A tyrosine at the very end of the chain marks one side of the binding site on this target, a bacterial mRNA interferase toxin of the RelE/StbE family. The site combines hydrophobic strand residues, a loop containing histidines and a helix bearing polar and basic side chains. The binder is a 124-residue nanobody, numbered sequentially rather than by an antibody scheme. All structures and outcomes here are model predictions, and no binding has been measured.

Target: MKSVHTRQFKKLFDRLPPHIQEIARRKFELFQTNPYHPSFHRRIIQSTAHLPYPHHEFRITREYRATCFMDGDIHVWVFIGSHATFDQTY

Starting nanobody: QVQLQESGGGLVQAGGSLRLSCATSTHTFGLLTMAWFRQAPGKEREFVAVLEAIKGRTDYANSVKNRFTISRDNAKNTVYLQMNSLKPEDTAVYYCAADYPNLDPRRADEYDNWGQGTQVTVSS

A model of the two together, with the target as the first chain:
Amino acid sequence: MKSVHTRQFKKLFDRLPPHIQEIARRKFELFQTNPYHPSFHRRIIQSTAHLPYPHHEFRITREYRATCFMDGDIHVWVFIGSHATFDQTY
Amino acid sequence: QVQLQESGGGLVQAGGSLRLSCATSTHTFGLLTMAWFRQAPGKEREFVAVLEAIKGRTDYANSVKNRFTISRDNAKNTVYLQMNSLKPEDTAVYYCAADYPNLDPRRADEYDNWGQGTQVTVSS
Repeated sequence: MKSVHTRQFKKLFDRLPPHIQEIARRKFELFQTNPYHPSFHRRIIQSTAHLPYPHHEFRITREYRATCFMDGDIHVWVFIGSHATFDQTY
Repeated sequence: QVQLQESGGGLVQAGGSLRLSCATSTHTFGLLTMAWFRQAPGKEREFVAVLEAIKGRTDYANSVKNRFTISRDNAKNTVYLQMNSLKPEDTAVYYCAADYPNLDPRRADEYDNWGQGTQVTVSS
């Protein structure tokens, strides 16, 4: 499974509480083996559906989300943050 | 990486208008939050205007509100700053900045991608 992340994603990740960072790392390990695992609740974010690169939402925990867009078969990770920040952005 | 190139600066009399342009190098332009900052000699870089990714919300520094307008042309991968009713205190180097969604789009440290700047000089 091919993934890359933006510098902005890394900055957002580094701002997460340490225990959320650990959970996120484990979720990305799961993603490498099964990017469609049901626990992700993977979906296209409707507010981006008409853009050239629609964003996909992934659940990290009940309160935290990560997002990416697809460049061919590569997942480009652009956002990770609280559900409140996700709702403000999307 | 996103490469940014500003243009449109120059010398203008107080009360006049200028339009700044910022062209981008990326085809993911519509996914970017785009902002303008400015820096006068001896001062820190200050926020001017932002056009947020996705929802397209705009926000402005109080000092430029109702005089400046930020907009974009997705076909040209370009963001604009229309500056009307210019004052001598608007004299500065204007910088375009861009990034994917961020926590506080008014802060300069939220942006990793910057243009080289364009000089705007407003004479009295």

## Candidate 1: positions 101 and 110

With P to I at position 101 and E to D at position 110, both in CDR3, the candidate ranks far higher than the start and becomes the running best. Proline packs only against target T89, whereas isoleucine also reaches V78, F79 and Y90 and keeps the backbone hydrogen bond to Q8. Position 110 trades a salt bridge with target R15 for a backbone hydrogen bond to Q8. Fuller hydrophobic packing is a plausible cause, though this pairing cannot separate the swaps.

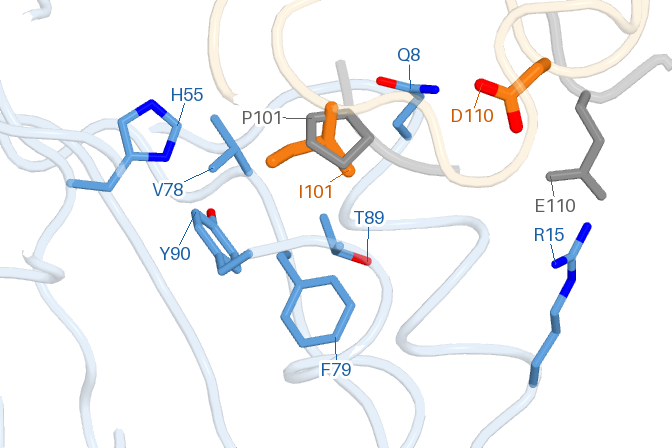
P to I at position 101 and E to D at position 110 near target Q8, R15, V78, F79, T89 and Y90, with old side chains gray, new ones orange and target residues blue. The close-ups each come from a single predicted structure, whose polar contacts are dashed; the text goes by what most predictions agree on, which may be fewer bonds.

## Candidate 2: position 56

Swapping G to T at position 56, in CDR2, scores above the running best and is carried forward. Glycine has no side chain and makes no lasting contact, while threonine rests against target H50. That added packing probably helps, and threonine may also stiffen the loop.

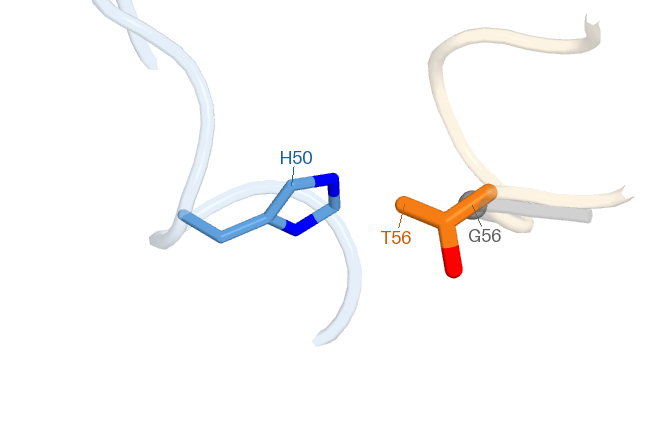
G to T at position 56, beside target H50.

## Candidate 3: positions 54 and 110

Combining I to T at position 54 with D to E at position 110 ranks far lower. In CDR2, threonine still touches target T48 and Y90 and bonds to the T89 backbone, but the backbone hydrogen bond to H50 disappears. Glutamate loses the bond to target Q8 and only grazes Q8 and R15. Either change could be responsible.

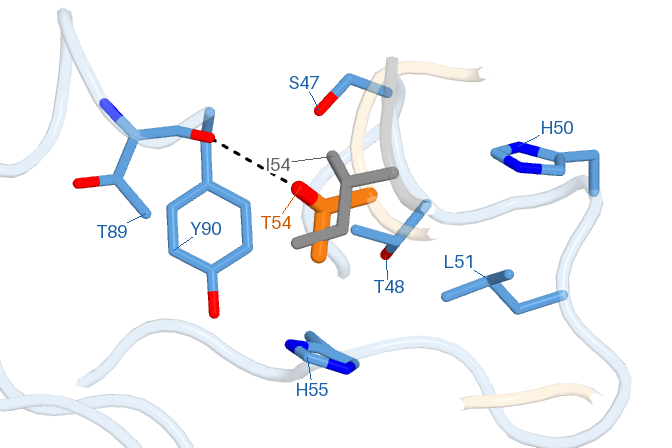
I to T at position 54, with target T48, H50, T89 and Y90.

## Candidate 4: positions 31 and 100

The pair L to K at position 31 and Y to M at position 100 scores far below the running best. No reliable complex is predicted. The original CDR1 leucine lies against target L51, Y53 and F69, and the CDR3 tyrosine against T6, F69 and V78. A positive charge and the loss of a ring could each disturb this largely hydrophobic surface.

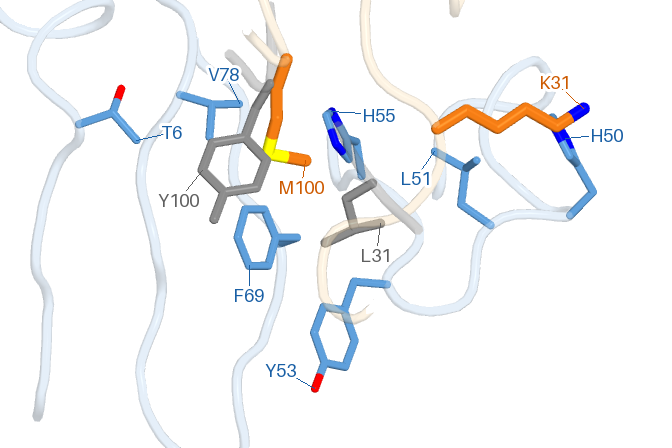
L to K at position 31 and Y to M at position 100, with target T6, L51, Y53, F69 and V78.

## Candidate 5: positions 31 and 101

With L to W at position 31 and I to H at position 101, the design ranks far lower. The model cannot place it with confidence. Tryptophan may be too large for the space by target L51 and Y53, and polar histidine may suit V78 and F79 poorly.

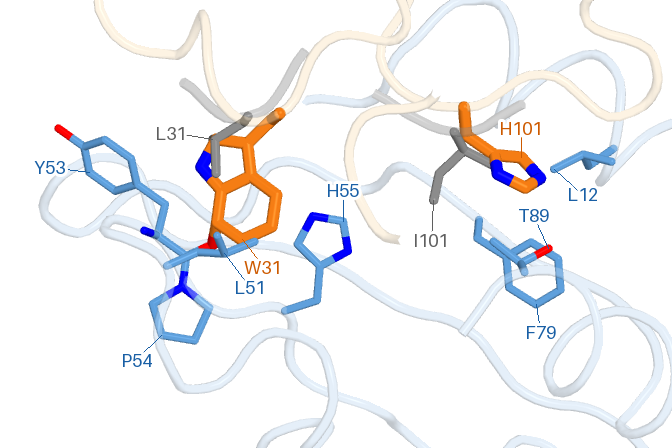
I to H at position 101 and L to W at position 31, with target L51, Y53, F79 and T89.

## Candidate 6: position 110

Alone, D to E at position 110 ranks about level with the running best, which keeps aspartate. Both residues bond to target Q8 through their backbone, so side-chain length appears to matter little. This points to position 101 as the source of the gain in candidate 1, and to position 54 for the loss in candidate 3.

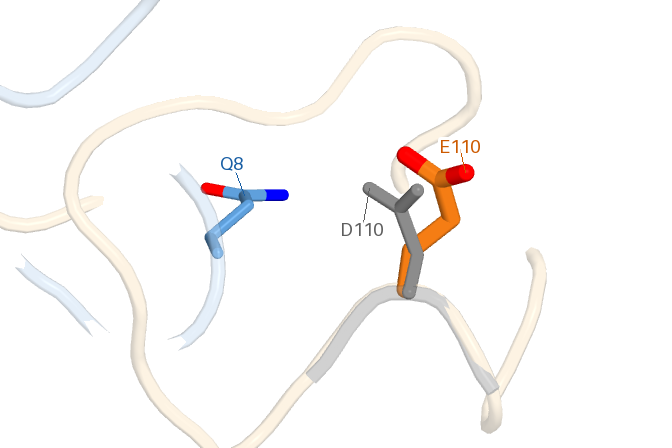
D to E at position 110, beside target Q8.

## Candidate 7: positions 31 and 101

Together, L to I at position 31 and I to F at position 101 score below the running best. Isoleucine keeps the leucine contacts and adds target P52. Phenylalanine reaches target L12 but gives up both packing and hydrogen bonding with Q8, and CDR2 loses its backbone bonds to H50. The larger ring may displace the loops, although its effect is not isolated.

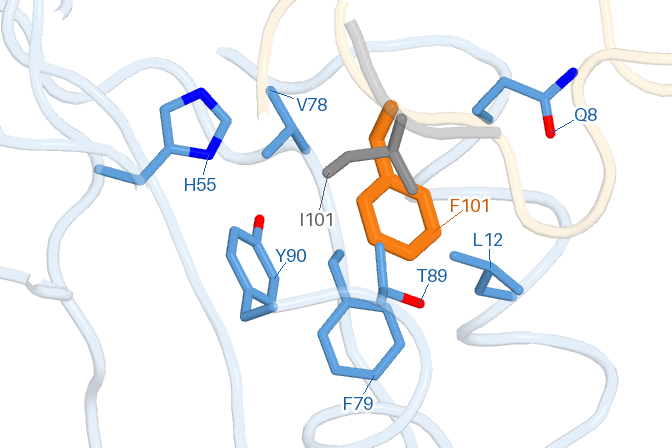
I to F at position 101, with target Q8, L12, V78, F79, T89 and Y90.

## Candidate 8: position 54

The single swap I to T at position 54 ranks far lower. Threonine keeps the contact with target T48 but loses Y90 and the backbone bond to H50, and a new bond from binder T56 to H50 does not compensate. Since threonine also fares poorly in candidate 3, where it still touches Y90, the likely need is a larger hydrophobic side chain that holds the backbone against H50.

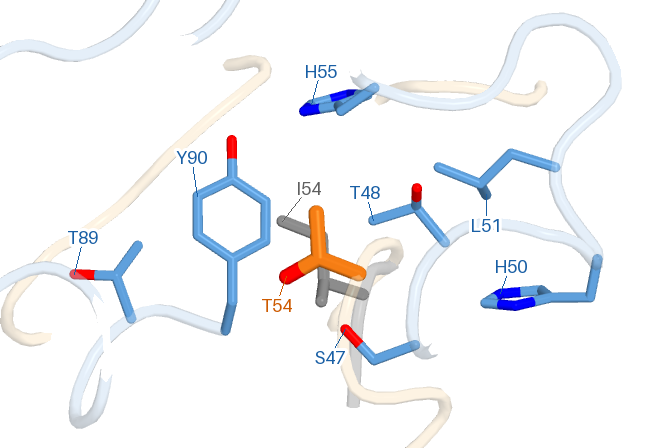
I to T at position 54, with target T48, H50, L51 and Y90.

## Candidate 9: positions 56 and 101

Pairing T to G at position 56 with I to F at position 101 scores far below the running best. The binding pose becomes uncertain. Glycine removes the helpful packing on target H50, and phenylalanine may again disturb the fit near Q8, so the costs could compound.

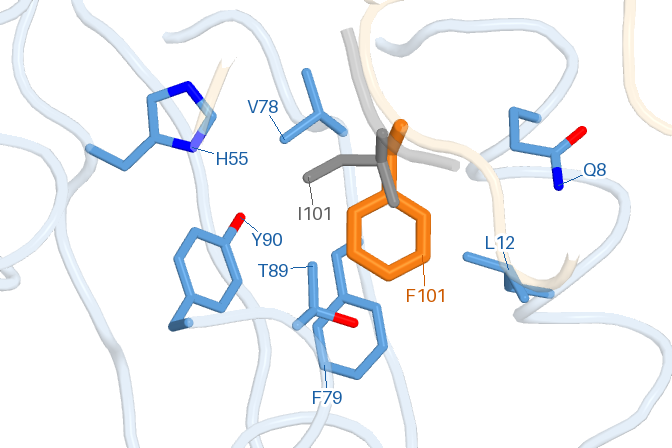
I to F at position 101, with target Q8, L12, V78, F79 and Y90.

## Candidate 10: positions 31 and 112

With L to D at position 31 and D to Q at position 112, the candidate ranks higher and becomes the running best. Aspartate leaves target F69 but still packs against L51 and Y53, and it hydrogen bonds to the Y53 backbone and to H55. The spot therefore offers polar partners that a leucine side chain cannot use. In CDR3, glutamine lies against target R7 and Q8, giving up the K11 salt bridge and the bond to the Q8 backbone. The share of each swap in the gain is unresolved.

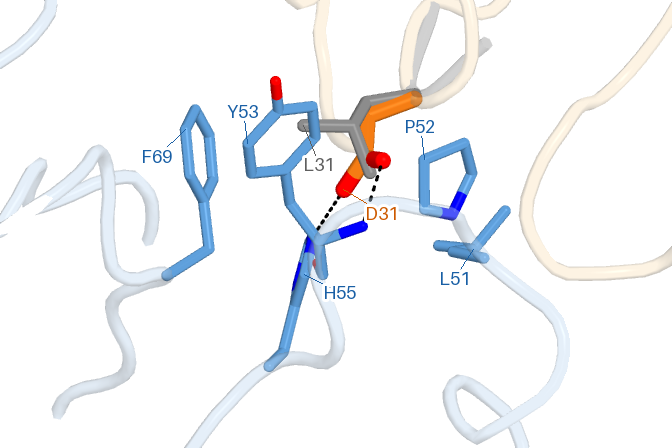
L to D at position 31, with target L51, Y53, H55 and F69.

## Candidate 11: position 31

Changing D to V at position 31 ranks far lower. Valine packs against target L51, P52, Y53 and F69, but its side chain cannot hydrogen bond to Y53 or H55. Those bonds appear to be worth more than the wider hydrophobic contact.

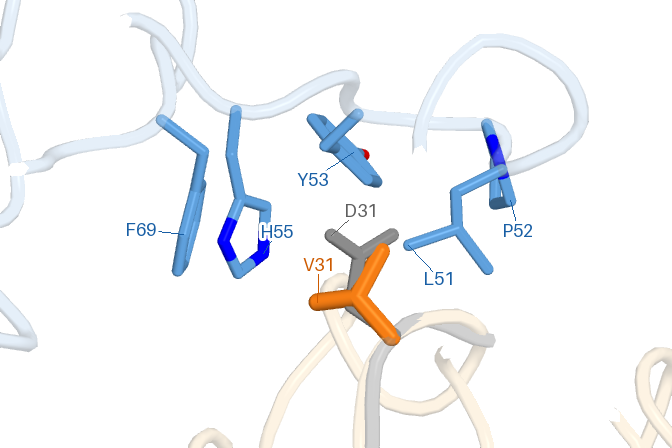
D to V at position 31, with target L51, P52, Y53, H55 and F69.

## Candidate 12: positions 102 and 103

The CDR3 swaps N to L at position 102 and L to V at position 103 score below the running best. Position 102 only brushes target T89 with either residue. The shorter valine loosens the packing on target T85, and neighbouring binder I101 loses its backbone bond to Q8, which suggests a shift in the loop.

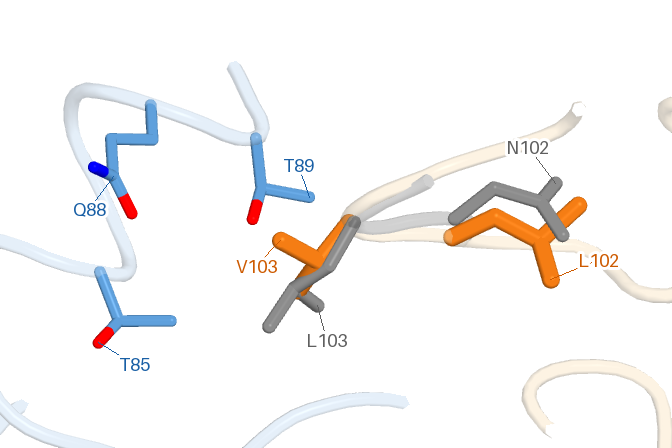
L to V at position 103 and N to L at position 102, with target T85, Q88 and T89.

## Candidate 13: positions 100 and 109

A design with Y to G at position 100 and D to E at position 109 ranks far lower. It yields no dependable pose. Glycine removes the ring that covers target T6, F69 and V78. That is the likelier cause, since position 109 bonds to target K11 through its backbone, but neither swap is tested alone.

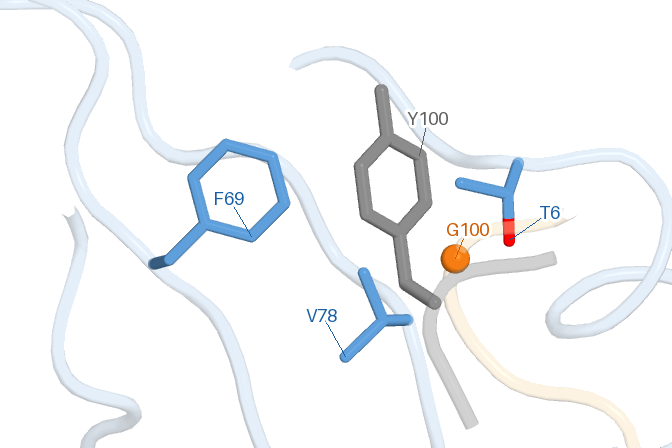
Y to G at position 100, with target T6, F69 and V78.

## Candidate 14: positions 28 and 100

Joining T to L at position 28 with Y to G at position 100 scores far below the running best. The model finds no convincing placement. The CDR1 threonine normally packs against target Y53 and F69, but the loss of the tyrosine, shared with candidate 13, prevents a separate judgement of leucine.

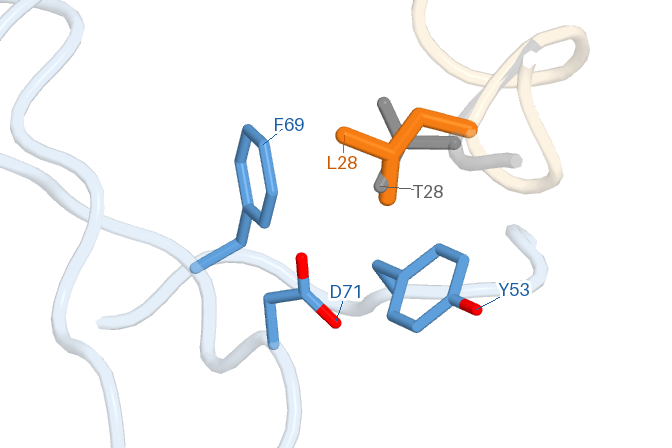
T to L at position 28, with target Y53, F69 and D71.

## Candidate 15: positions 31 and 101

With D to S at position 31 and I to F at position 101, the candidate ranks lower. Serine keeps the packing and hydrogen bond with target Y53 but loses L51 and H55. As in candidate 7, phenylalanine gains target L12 and loses Q8, and binder I54 no longer bonds to H50. Both swaps may contribute.

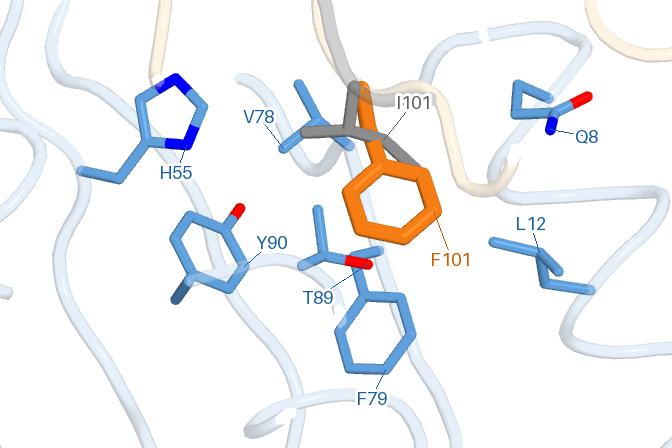
I to F at position 101, with target Q8, L12, V78, F79, T89 and Y90.

## Candidate 16: positions 54 and 101

The swaps I to Q at position 54 and I to Q at position 101 together rank far lower. The predicted complex is unreliable. Both isoleucines pack against target Y90, and flexible, polar glutamines probably replace that hydrophobic contact poorly.

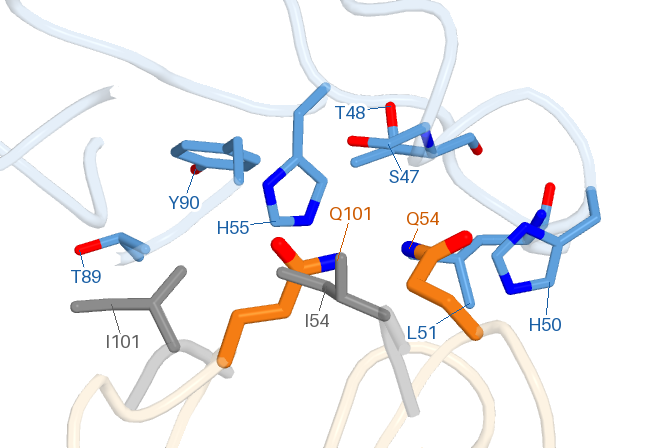
I to Q at positions 101 and 54, laid onto the earlier design's pose, with target T48, H50, T89 and Y90.

## Candidate 17: positions 27 and 112

Combining H to Y at position 27 with Q to W at position 112 scores far below the running best. In CDR1, tyrosine keeps the histidine's packing and hydrogen bond with target D71. Tryptophan retains target R7 and Q8 and adds K11. The contacts do not explain the drop.

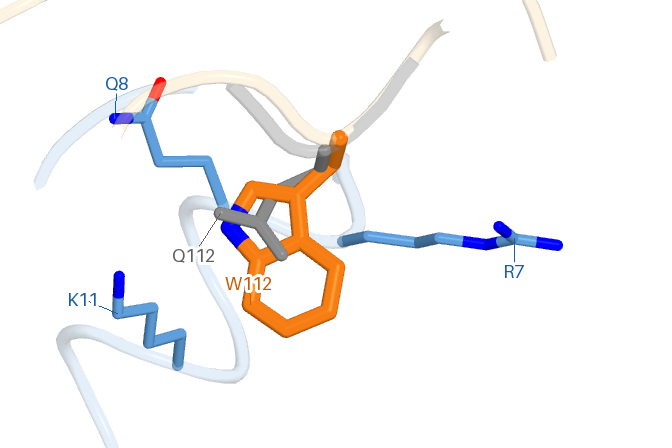
Q to W at position 112, with target R7, Q8 and K11.

## Candidate 18: positions 31 and 54

With D to Y at position 31 and I to T at position 54, the design ranks far lower. No pose is well supported. The threonine swap is costly by itself in candidate 8, and tyrosine additionally removes the carboxylate that bonds to target Y53 and H55.

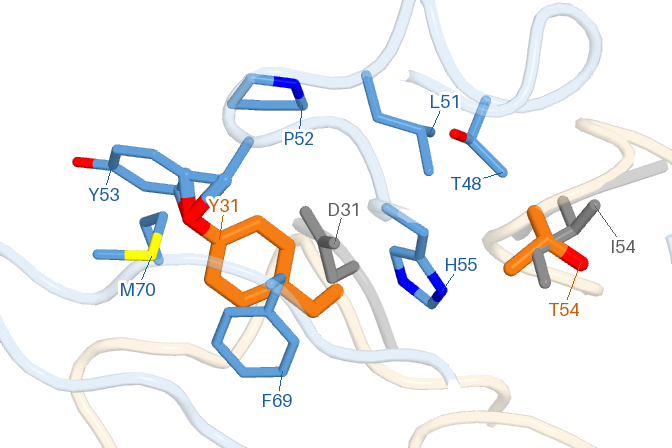
D to Y at position 31 and I to T at position 54, with target T48, L51, Y53, H55 and F69.

## Candidate 19: position 31

On its own, D to Y at position 31 scores far below the running best. This swap is enough to leave the placement uncertain. As may be true of tryptophan in candidate 5, the ring probably crowds target L51 and Y53, and it cannot reproduce the short-range bonds of aspartate.

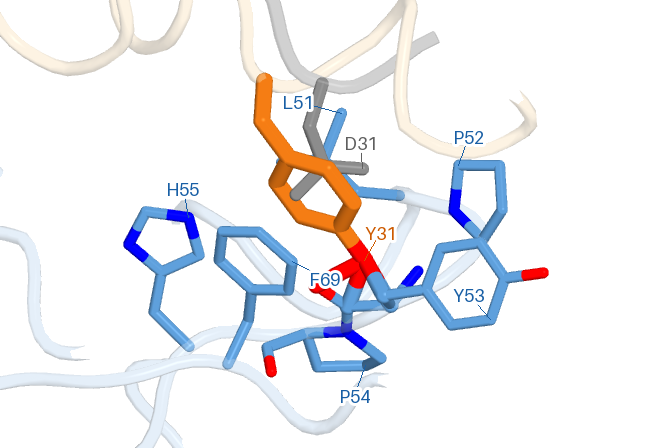
D to Y at position 31, with target L51, P52, Y53, H55 and F69.

## The overall best design

Candidate 10 is the overall best, ranking far higher than the start with a confidently predicted interface. It carries L to D at position 31, G to T at position 56, P to I at position 101, E to D at position 110 and D to Q at position 112.

Final nanobody: QVQLQESGGGLVQAGGSLRLSCATSTHTFGDLTMAWFRQAPGKEREFVAVLEAIKTRTDYANSVKNRFTISRDNAKNTVYLQMNSLKPEDTAVYYCAADYINLDPRRADDYQNWGQGTQVTVSS

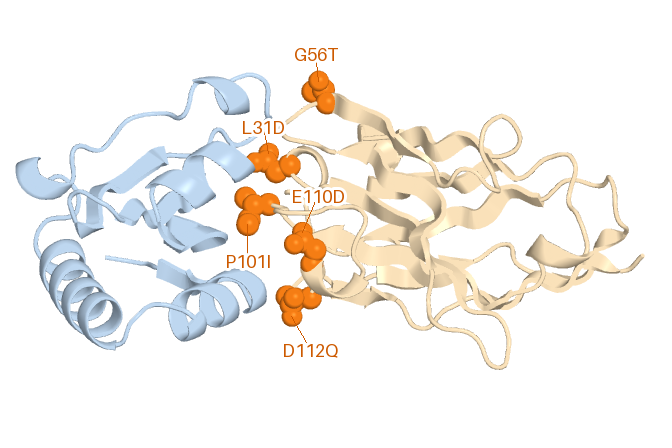
The final complex, with the target pale blue, the binder pale orange and side chains that differ from the start as orange spheres.

## What this target wants

The predictions favor hydrophobic side chains of the right size in CDR2 and CDR3. Binder I101 packs against target V78, F79, T89 and Y90 while bonding to Q8, and I54 meets target T48 and Y90 while bonding to H50. Every design that replaces either isoleucine, or the Y100 ring over target F69 and V78, ranks lower, although only the swap at position 54 is tested alone.

Around these residues, the predictions favor small polar side chains: aspartate at position 31, bonded to target Y53 and H55, and threonine at position 56, against target H50. Position 110 accepts either acidic residue, and the starting salt bridges to target K11 and R15 appear dispensable.

The clearest swaps to avoid are D to V or Y at position 31 and I to T at position 54. Paired swaps also argue against phenylalanine or polar residues at position 101 and glycine at position 100. Extra contacts tend not to help when they cost hydrogen bonds to target Q8, H50 or H55.